A valine set among charged helical side chains marked the binding site on the target, an XRE-family helix-turn-helix transcriptional regulator from Halarsenatibacter silvermanii. The binder was an antibody Fv, numbered here sequentially along each chain.

Target: MYYYYQKNRLDNLIKHRVERGLTQQDMADYLGMGRSTYQRKEYGENQFLLNESIILMLFFGEPFMDLFGDLFESFARMEVDKNS

Starting Fv: VH: QVQLQQSDAELVKPGASVKISCKASGYTSTVNIFHWAKQKPEQGLEWIGYINLNNGNTKYNEKFKGKATLTADKSSSTAYMQLNSLTSEDSAVYFCKRGLLDHWGQGTTLTVSS VL: DIQMTQSPASLSVSVGETVTITCRASENIDGNVAWYQQKQGKSPQLLVYAADLLGDGVPSRFSGSGSGTQYSLKINSLQSEDFGSYYCQHLYDPPFTFGGGTRLEIK

Computed backbone of the complex, before any changes:
């Protein structure tokens, strides 16, 4: 049994961002990356670095699960579950 | 829950200026961006601009540069919009809004008549 | 500036019908779209954000969809309280323009 990644959009992160009126460009500027890079990470097509995740937790003042809880739905199991 | 209270309706003469306020009460966050929009019945909704209360940064719709000036008082969580050189084309309801999930302000009706 | 072309401008339908309202952005907005309902004399109220996420307390008969430049709001099984005006807005880059609106009327 092992886990593998399936992309999943980070809806909780999106909610916190839009609650504060921030664009994807605003977040990209804050993290020092390009907008398309931020958009891919917010949409689960790529992953935030650990340091980037910590910066976001501090910026929003939210615990990991409240920003990135959708991430736990990004992993599926092999061999035992036959990929439901 | 954040509540946005706008100042009362205004009746003014052409050429005057008016200053509309939008005060936030209740929950506040470390990021305070206030947006403004204009609505005439025939033209729908138009985005005017925003102000960030934390740093005073503004962005304007080019259509409203020179017409609208956005300012803020961070200590009172209040955003202001001044409209200059008023004409009948400025008669509308003006709304403020903070975060996307927040309720909009109740609107401020501006009537410009001679 | 990104333009939002909303259609139809008006629609006359009966309670219980299903409607779809569309917005086309003049360039890719990466799902950065909100939909609002506005009753006469009231402020707009959020229905959908990020193209397909429902606002808090919004009935599930509302749904959003789309990507790139094409976006839709669907209202299943219209209720009497659903009549009014609907607007899309992009939130990609300033200026954050609105669509021209859709007036939904009782047939």
């Amino acid at each position: 049994m092992y886990y593998y990644y399936q992309k999943n959009r980070l809806d909780n992160l999106i909610k916190h961002r839009v609650e504060r009126g921030l664009t994807q460009q605003d977040m990209a500027d804050y993290l020092g990356m390009g907008r398309s890079t931020y958009q891919r990470k917010e949409y689960g097509e790529n992953q935030f670095l650990l340091n980037e995740s910590i910066i976001l937790m501090l910026f929003f003042g939210e615990p990991f699960m409240d920003l990135f809880g959708d991430l736990f739905e990004s992993f599926a199991r092999m061999e035992v579950d036959k990929n439901s | 829950q954040v509540q946005l209270q706008q100042s009362d309706a205004e009746l003014v003469k052409p050429g005057a200026s008016v200053k509309i306020s939008c005060k936030a009460s209740g929950y506040t966050s470390t990021v305070n961006i206030f947006h403004w929009a204009k609505q005439k019945p025939e033209q729908g909704l138009e985005w005017i601009g925003y102000i960030n209360l934390n740093n005073g940064n503004t962005k304007y719709n080019e259509k409203f540069k020179g017409k609208a000036t956005l300012t803020a008082d961070k200590s009172s969580s209040t955003a202001y919009m001044q409209l200059n050189s008023l004409t009948s084309e400025d008669s509308a309801v003006y709304f403020c809004k903070r975060g996307l999930l927040d309720h909009w302000g109740q609107g401020t009706t501006l009537t410009v008549s001679s | 500036d990104i333009q939002m072309t909303q259609s139809p401008a008006s629609l006359s339908v009966s309670v219980g019908e299903t409607v779809t309202i569309t917005c086309r952005a003049s360039e890719n907005i990466d799902g950065n779209v909100a939909w609002y309902q506005q009753k006469q004399g009231k402020s707009p109220q959020l229905l959908v954000y990020a193209a397909d996420l429902l606002g808090d307390g919004v009935p599930s008969r509302f749904s959003g969809s789309g990507s790139g430049t094409q976006y839709s709001l669907k209202i299943n099984s219209l209720q009497s309280e659903d009549f009014g005006s609907y607007y899309c807005q992009h939130l990609y880059d300033p200026p954050f323009t609105f669509g021209g609106g859709t007036r939904l009327e009782i047939k």

Every structure and outcome below was computed, and none was confirmed by experiment.

At the outset, VH Leu100 and VL Tyr49 lay against that valine, target Val18. Nearby, VL Asp52, Asp56 and Asp93 formed salt bridges with target Arg9, Lys15 and Arg35, respectively. Each design was built from the best one so far, called the parent, and compared with it.

## Design 1: VH 29 and VL 93

VH serine 29 was changed to tyrosine, and VL aspartate 93 to glutamate. The serine had no steady contact, while the aspartate paired with target Arg35. Predicted affinity improved over the starting Fv, and both swaps were carried forward.

Tyr29 lay against target Glu19 and Arg20, and VH Leu101 reached target Val18. Glu93 made no lasting contact, but VL Asp30 took over the bridge to Arg35. The ring may have helped by covering the aliphatic stems of charged side chains, although neither swap was tested alone.

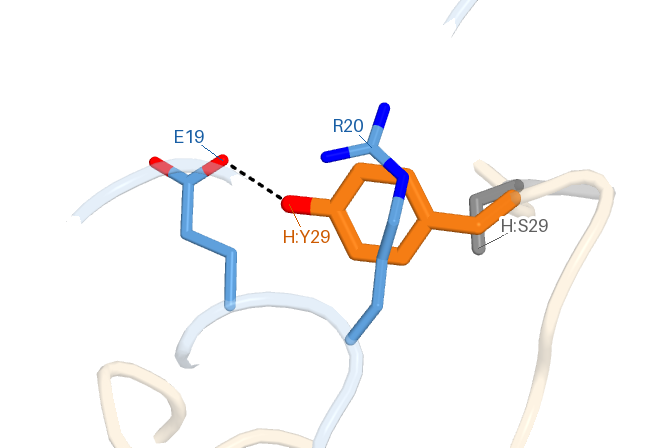
VH serine 29 to tyrosine, with the old side chain gray, the new one orange, and target Glu19 and Arg20 blue. Only one of the repeated predictions is pictured each time, with dashes for its possible hydrogen bonds; some don't hold up in repeat predictions, and the text doesn't count them.

## Design 2: VL 53

VL leucine 53, which rested on target Asp11, was changed to proline. The swap seemed to diminish predicted affinity sharply and was dropped.

No reliable binding pose emerged. Proline restricts the backbone and lacks an amide hydrogen, so it may have distorted CDR-L2.

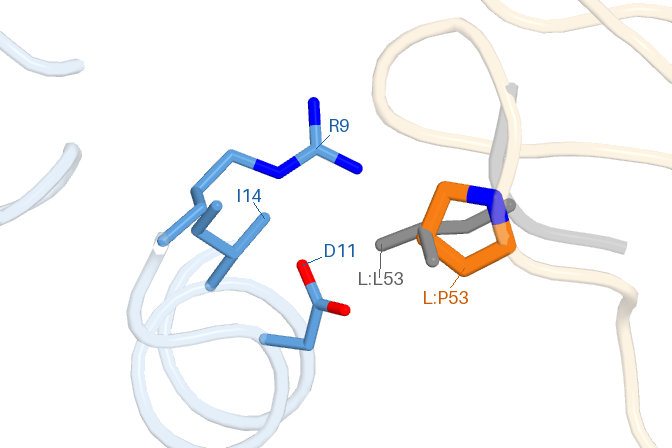
VL leucine 53 to proline, with target Arg9, Asp11 and Ile14.

## Design 3: VH 100 and VL 92

VH leucine 100 was changed to lysine, and VL tyrosine 92 to serine. The leucine touched target Val18 and shared a backbone hydrogen bond with it, while the tyrosine lay against target Arg35 and hydrogen-bonded to it. Taken together, the swaps appeared to disfavor binding strongly in the prediction, and the parent stood.

The Fv could not be placed with confidence. A charge beside the valine, the loss of a ring beside the arginine, or both could have been responsible.

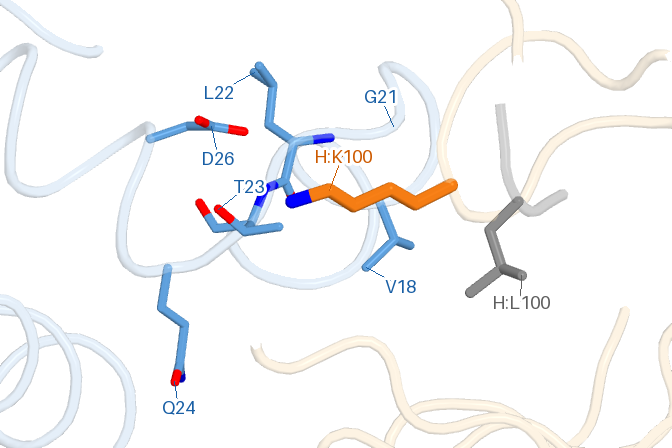
VH leucine 100 to lysine, laid onto the parent's pose, with target Val18 and Gly21 through Gln24.

## Design 4: VL 30 and VL 49

VL aspartate 30 was changed to asparagine, and VL tyrosine 49 to leucine. The aspartate contacted target Arg35, Gln39 and Tyr43, and the tyrosine covered target Ile14, Lys15 and Val18. The variant was predicted to bind far less strongly than the parent and was discarded.

Its pose was uncertain. Asparagine cannot form a salt bridge and leucine offers less surface than tyrosine, so either swap may have mattered.

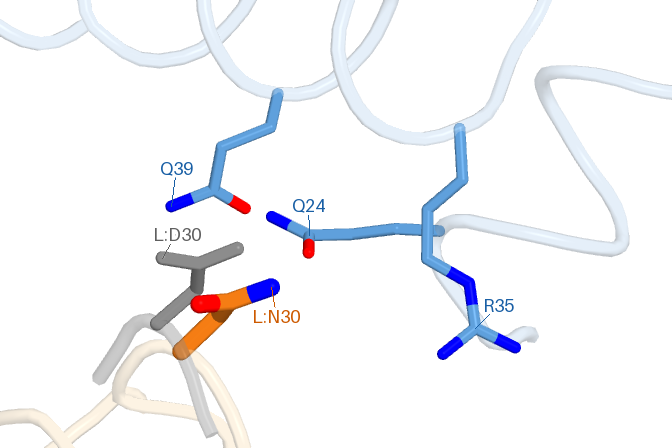
VL aspartate 30 to asparagine, with target Gln24, Arg35 and Gln39.

## Design 5: VH 100

VH leucine 100, which met target Val18 through both side chain and backbone, was changed to glycine. Modelled affinity improved, and this design became the parent.

The backbone hydrogen bond survived, and VL Leu53 gained contact with target Ile14. The leucine side chain was evidently dispensable, and removing it may have let the Fv settle more comfortably against the helix.

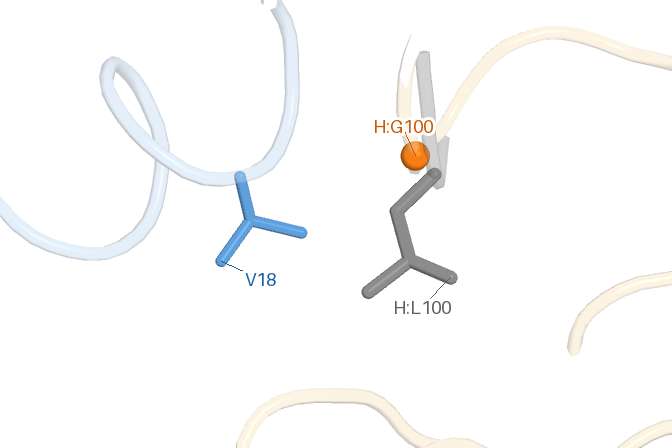
VH leucine 100 to glycine, with target Val18.

## Design 6: VH 99

VH glycine 99, which only grazed target Val18 through Gly21, was changed to alanine. The swap seemed to diminish predicted affinity greatly and was rejected.

Ala99 pressed on target Gly21. Even a methyl group may have crowded this close approach, or the loop may have needed a conformation that favors glycine.

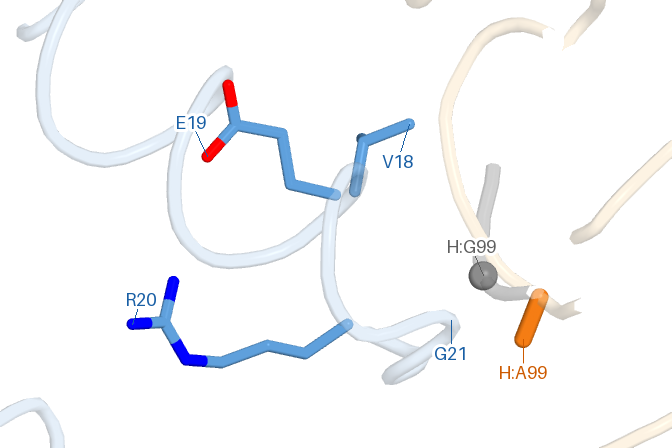
VH glycine 99 to alanine, with target Val18, Glu19, Arg20 and Gly21.

## Design 7: VL 30 and VL 49

VL aspartate 30 was changed to threonine, and VL tyrosine 49 to valine. The aspartate engaged target Arg35 and Gln39, and the tyrosine spanned target Lys15 and Val18. As a pair, the swaps appeared to disfavor computed binding heavily, and neither was kept.

Thr30 only brushed the target, although VL Glu93 picked up Arg35. Val49 reached only Val18, VH Leu101 lost target Lys15 and Glu19, and the bridge from VL Asp56 to Lys15 broke. This side of the interface seemed to loosen, though the blame could not be divided between the swaps.

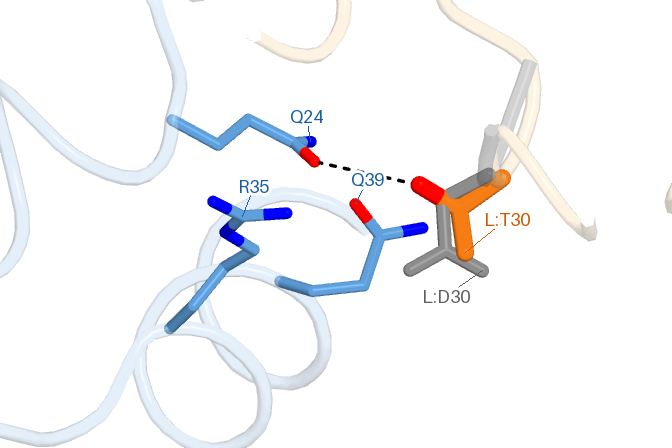
VL aspartate 30 to threonine, with target Gln24, Arg35 and Gln39.

## Design 8: VH 31 and VL 91

VH valine 31 was changed to isoleucine, and VL leucine 91 to glutamine. The valine nestled against target Arg20, Leu22 and Phe59, while the leucine skimmed target Thr23. The variant was expected to bind about as strongly as the parent, which stayed in place.

Ile31 kept Leu22 and Phe59 but lost Arg20, and Gln91 only grazed target Val18 and Thr23. Preserving the hydrophobic contacts may have been enough.

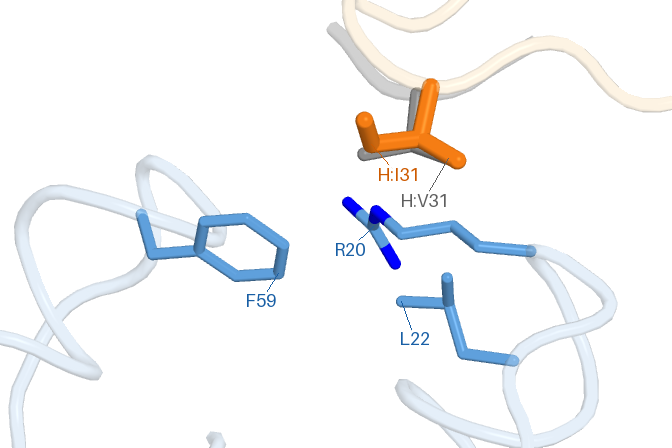
VH valine 31 to isoleucine, with target Arg20, Leu22 and Phe59.

## Design 9: VL 92

VL tyrosine 92, which lay against target Arg35 and hydrogen-bonded to it, was changed to tryptophan. Predicted affinity held at about the parent's level, and the tyrosine was kept.

Trp92 still rested on Arg35 without the hydrogen bond, and VH Thr30 gained contact with target Phe60. An aromatic face beside the arginine thus seemed more important than the hydroxyl.

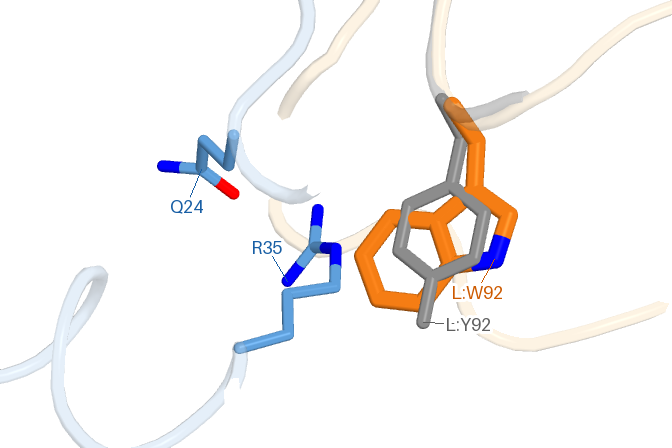
VL tyrosine 92 to tryptophan, with target Gln24 and Arg35.

## Design 10: VL 53 and VL 56

VL leucine 53 was changed to arginine, and VL aspartate 56 to leucine. The leucine touched target Asp11 and Ile14, and the aspartate paired with target Lys15. The swaps seemed to leave modelled affinity intact but were not adopted.

Arg53 formed a salt bridge with Asp11, yet gave up Ile14 and approached the like charge of target Arg9. Leu56 found no steady partner, and VH Leu101 lost Lys15. Gains and losses may have cancelled, or these exposed charge pairs may have contributed little.

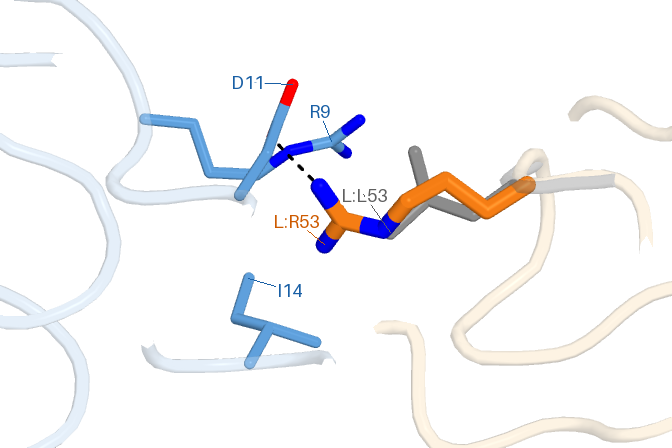
VL leucine 53 to arginine, with target Arg9, Asp11 and Ile14.

## Design 11: VL 96

VL phenylalanine 96, which rested on target Thr23, was changed to leucine. Taken on its own, the swap appeared to disfavor predicted binding strongly, and it was dropped.

Leu96 made no lasting contact. Hydrophobicity alone seemed insufficient, probably because reaching the threonine required the longer ring.

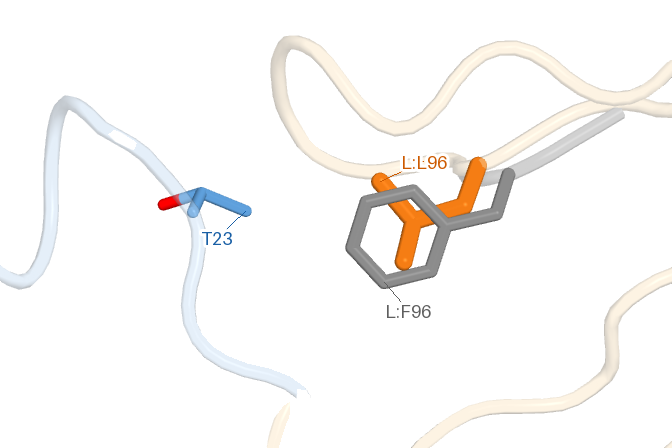
VL phenylalanine 96 to leucine, with target Thr23.

## Design 12: VH 99 and VH 100

VH glycine 99 and glycine 100 were each changed to alanine. The first skirted target Val18 through Gly21, and the second made the backbone hydrogen bond to Val18. The variant was computed to bind much less strongly than the parent and was set aside.

Ala99 touched target Glu19 and Ala100 touched Val18, but the hydrogen bond disappeared. Since alanine at 99 had been costly alone, it may explain much of this loss.

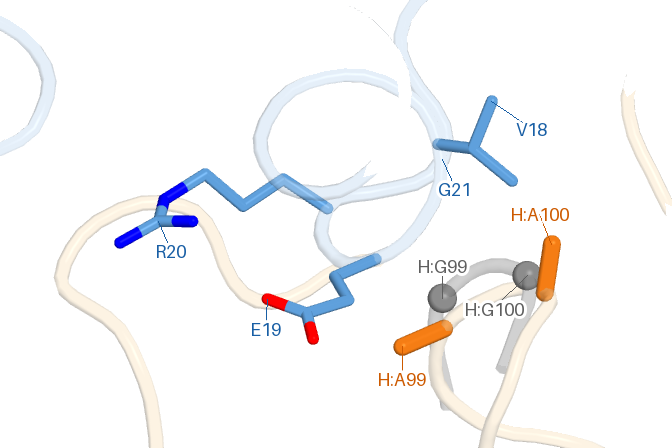
VH glycines 99 and 100 to alanine, with target Val18, Glu19, Arg20 and Gly21.

## Design 13: VH 100 and VL 50

VH glycine 100 was changed to tyrosine, and VL alanine 50 to valine. The glycine bonded to the backbone of target Val18, while the alanine lightly touched target Arg9 and Ile14. Predicted affinity fell far below that of the parent, which was retained.

Tyr100 kept the bond and added side-chain contact with Val18. Val50 met Ile14, which VL Leu53 lost. These contacts did not readily explain the drop, though bulk at either position may have strained the fit.

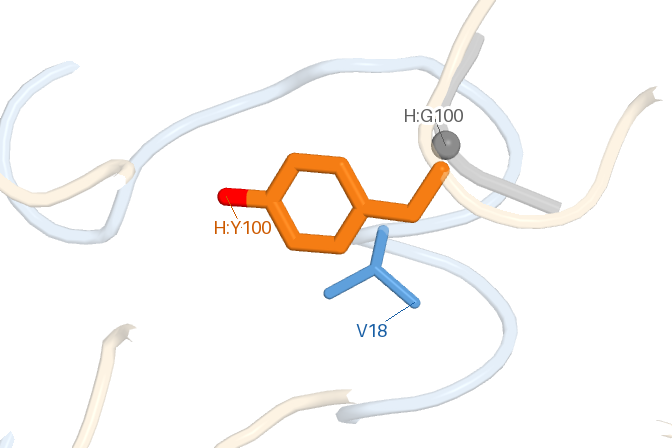
VH glycine 100 to tyrosine, with target Val18.

## Design 14: VH 31 and VL 49

VH valine 31 was changed to alanine, and VL tyrosine 49 to glutamine. The valine contacted target Arg20, Leu22 and Phe59, and the tyrosine covered target Lys15 and Val18. The swaps seemed to diminish expected affinity severely and were rejected.

No dependable pose was found. Both removed nonpolar surface, a plausible cause, but their effects could not be separated.

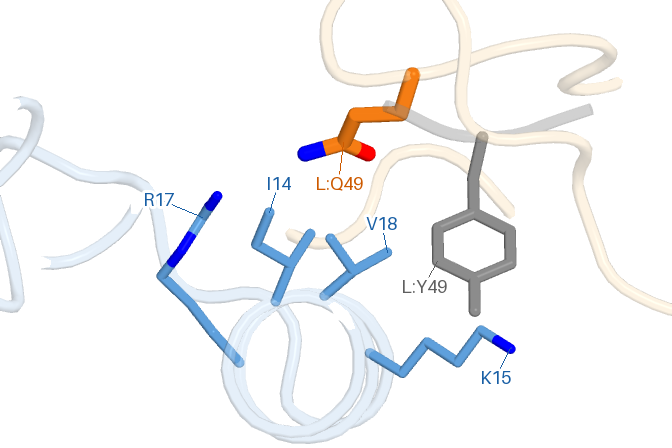
VL tyrosine 49 to glutamine, with target Ile14, Lys15, Arg17 and Val18.

## Design 15: VL 53

VL leucine 53, which lay on target Asp11 and Ile14, was changed to lysine. Taken on its own, the swap appeared neutral for predicted binding, and the leucine stayed.

Like arginine before it, Lys53 paired with Asp11, lost Ile14 and came close to target Arg9. Repulsion and lost packing probably offset the new salt bridge.

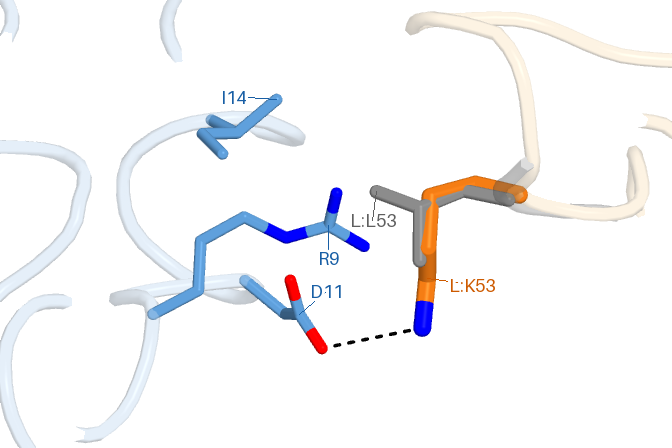
VL leucine 53 to lysine, with target Arg9, Asp11 and Ile14.

## Design 16: VH 101 and VL 91

VH leucine 101 was changed to methionine, and VL leucine 91 to isoleucine. The first contacted target Lys15, Val18 and Glu19, while the second skimmed target Thr23. The variant was predicted to bind less strongly than the parent and was not kept.

Met101 lost Lys15, and Ile91 remained marginal. Unbranched methionine may have fitted the helix less well, but the Lys15 contact had also vanished in design 10 without a net cost, so the cause remained uncertain.

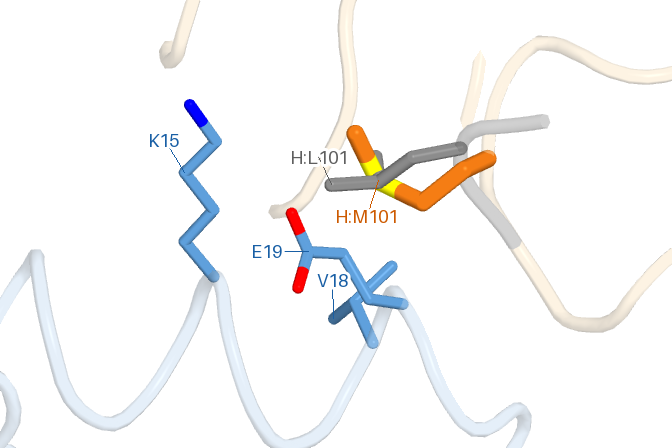
VH leucine 101 to methionine, with target Lys15, Val18 and Glu19.

## What the target wanted

Design 5 was the best overall, with a confidently modelled interface and far better predicted binding than the starting Fv. It carried VH serine 29 to tyrosine, VH leucine 100 to glycine and VL aspartate 93 to glutamate.

Final Fv: VH: QVQLQQSDAELVKPGASVKISCKASGYTYTVNIFHWAKQKPEQGLEWIGYINLNNGNTKYNEKFKGKATLTADKSSSTAYMQLNSLTSEDSAVYFCKRGGLDHWGQGTTLTVSS VL: DIQMTQSPASLSVSVGETVTITCRASENIDGNVAWYQQKQGKSPQLLVYAADLLGDGVPSRFSGSGSGTQYSLKINSLQSEDFGSYYCQHLYEPPFTFGGGTRLEIK

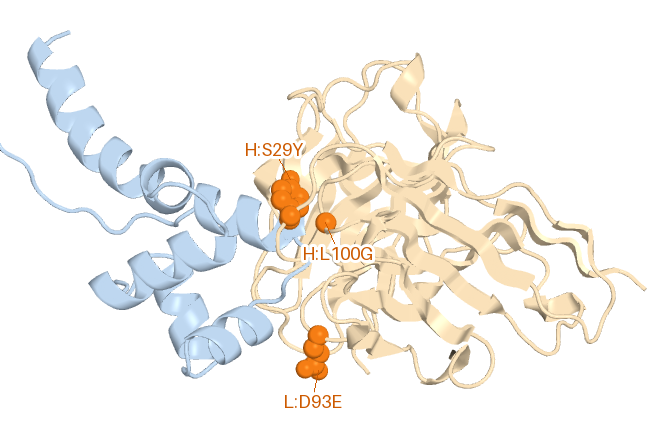
The final complex, with the target pale blue, the Fv pale orange, and side chains that differ from the start as orange spheres.

The predictions favored a close backbone approach to target Val18, with glycines at VH 99 and 100, flanked by VH Leu101 and VL Tyr49. Every design replacing that tyrosine fared far worse, though each carried a second swap. They also favored phenylalanine at VL 96 against target Thr23, and valine or isoleucine at VH 31 against target Leu22 and Phe59. Tyrosine at VH 29, over target Glu19 and Arg20, was part of a favored pair.

Target Arg35 was well served by an acid at VL 30 and an aromatic ring at VL 92. VL Asn32 and Asp52 met target Gln24 and Arg9 but were never varied. VL 53 accepted leucine or a long basic side chain, with no predicted gain from the added salt bridge. The clearest changes to avoid, each costly alone in the predictions, were proline at VL 53, leucine at VL 96, and even a methyl group at VH 99.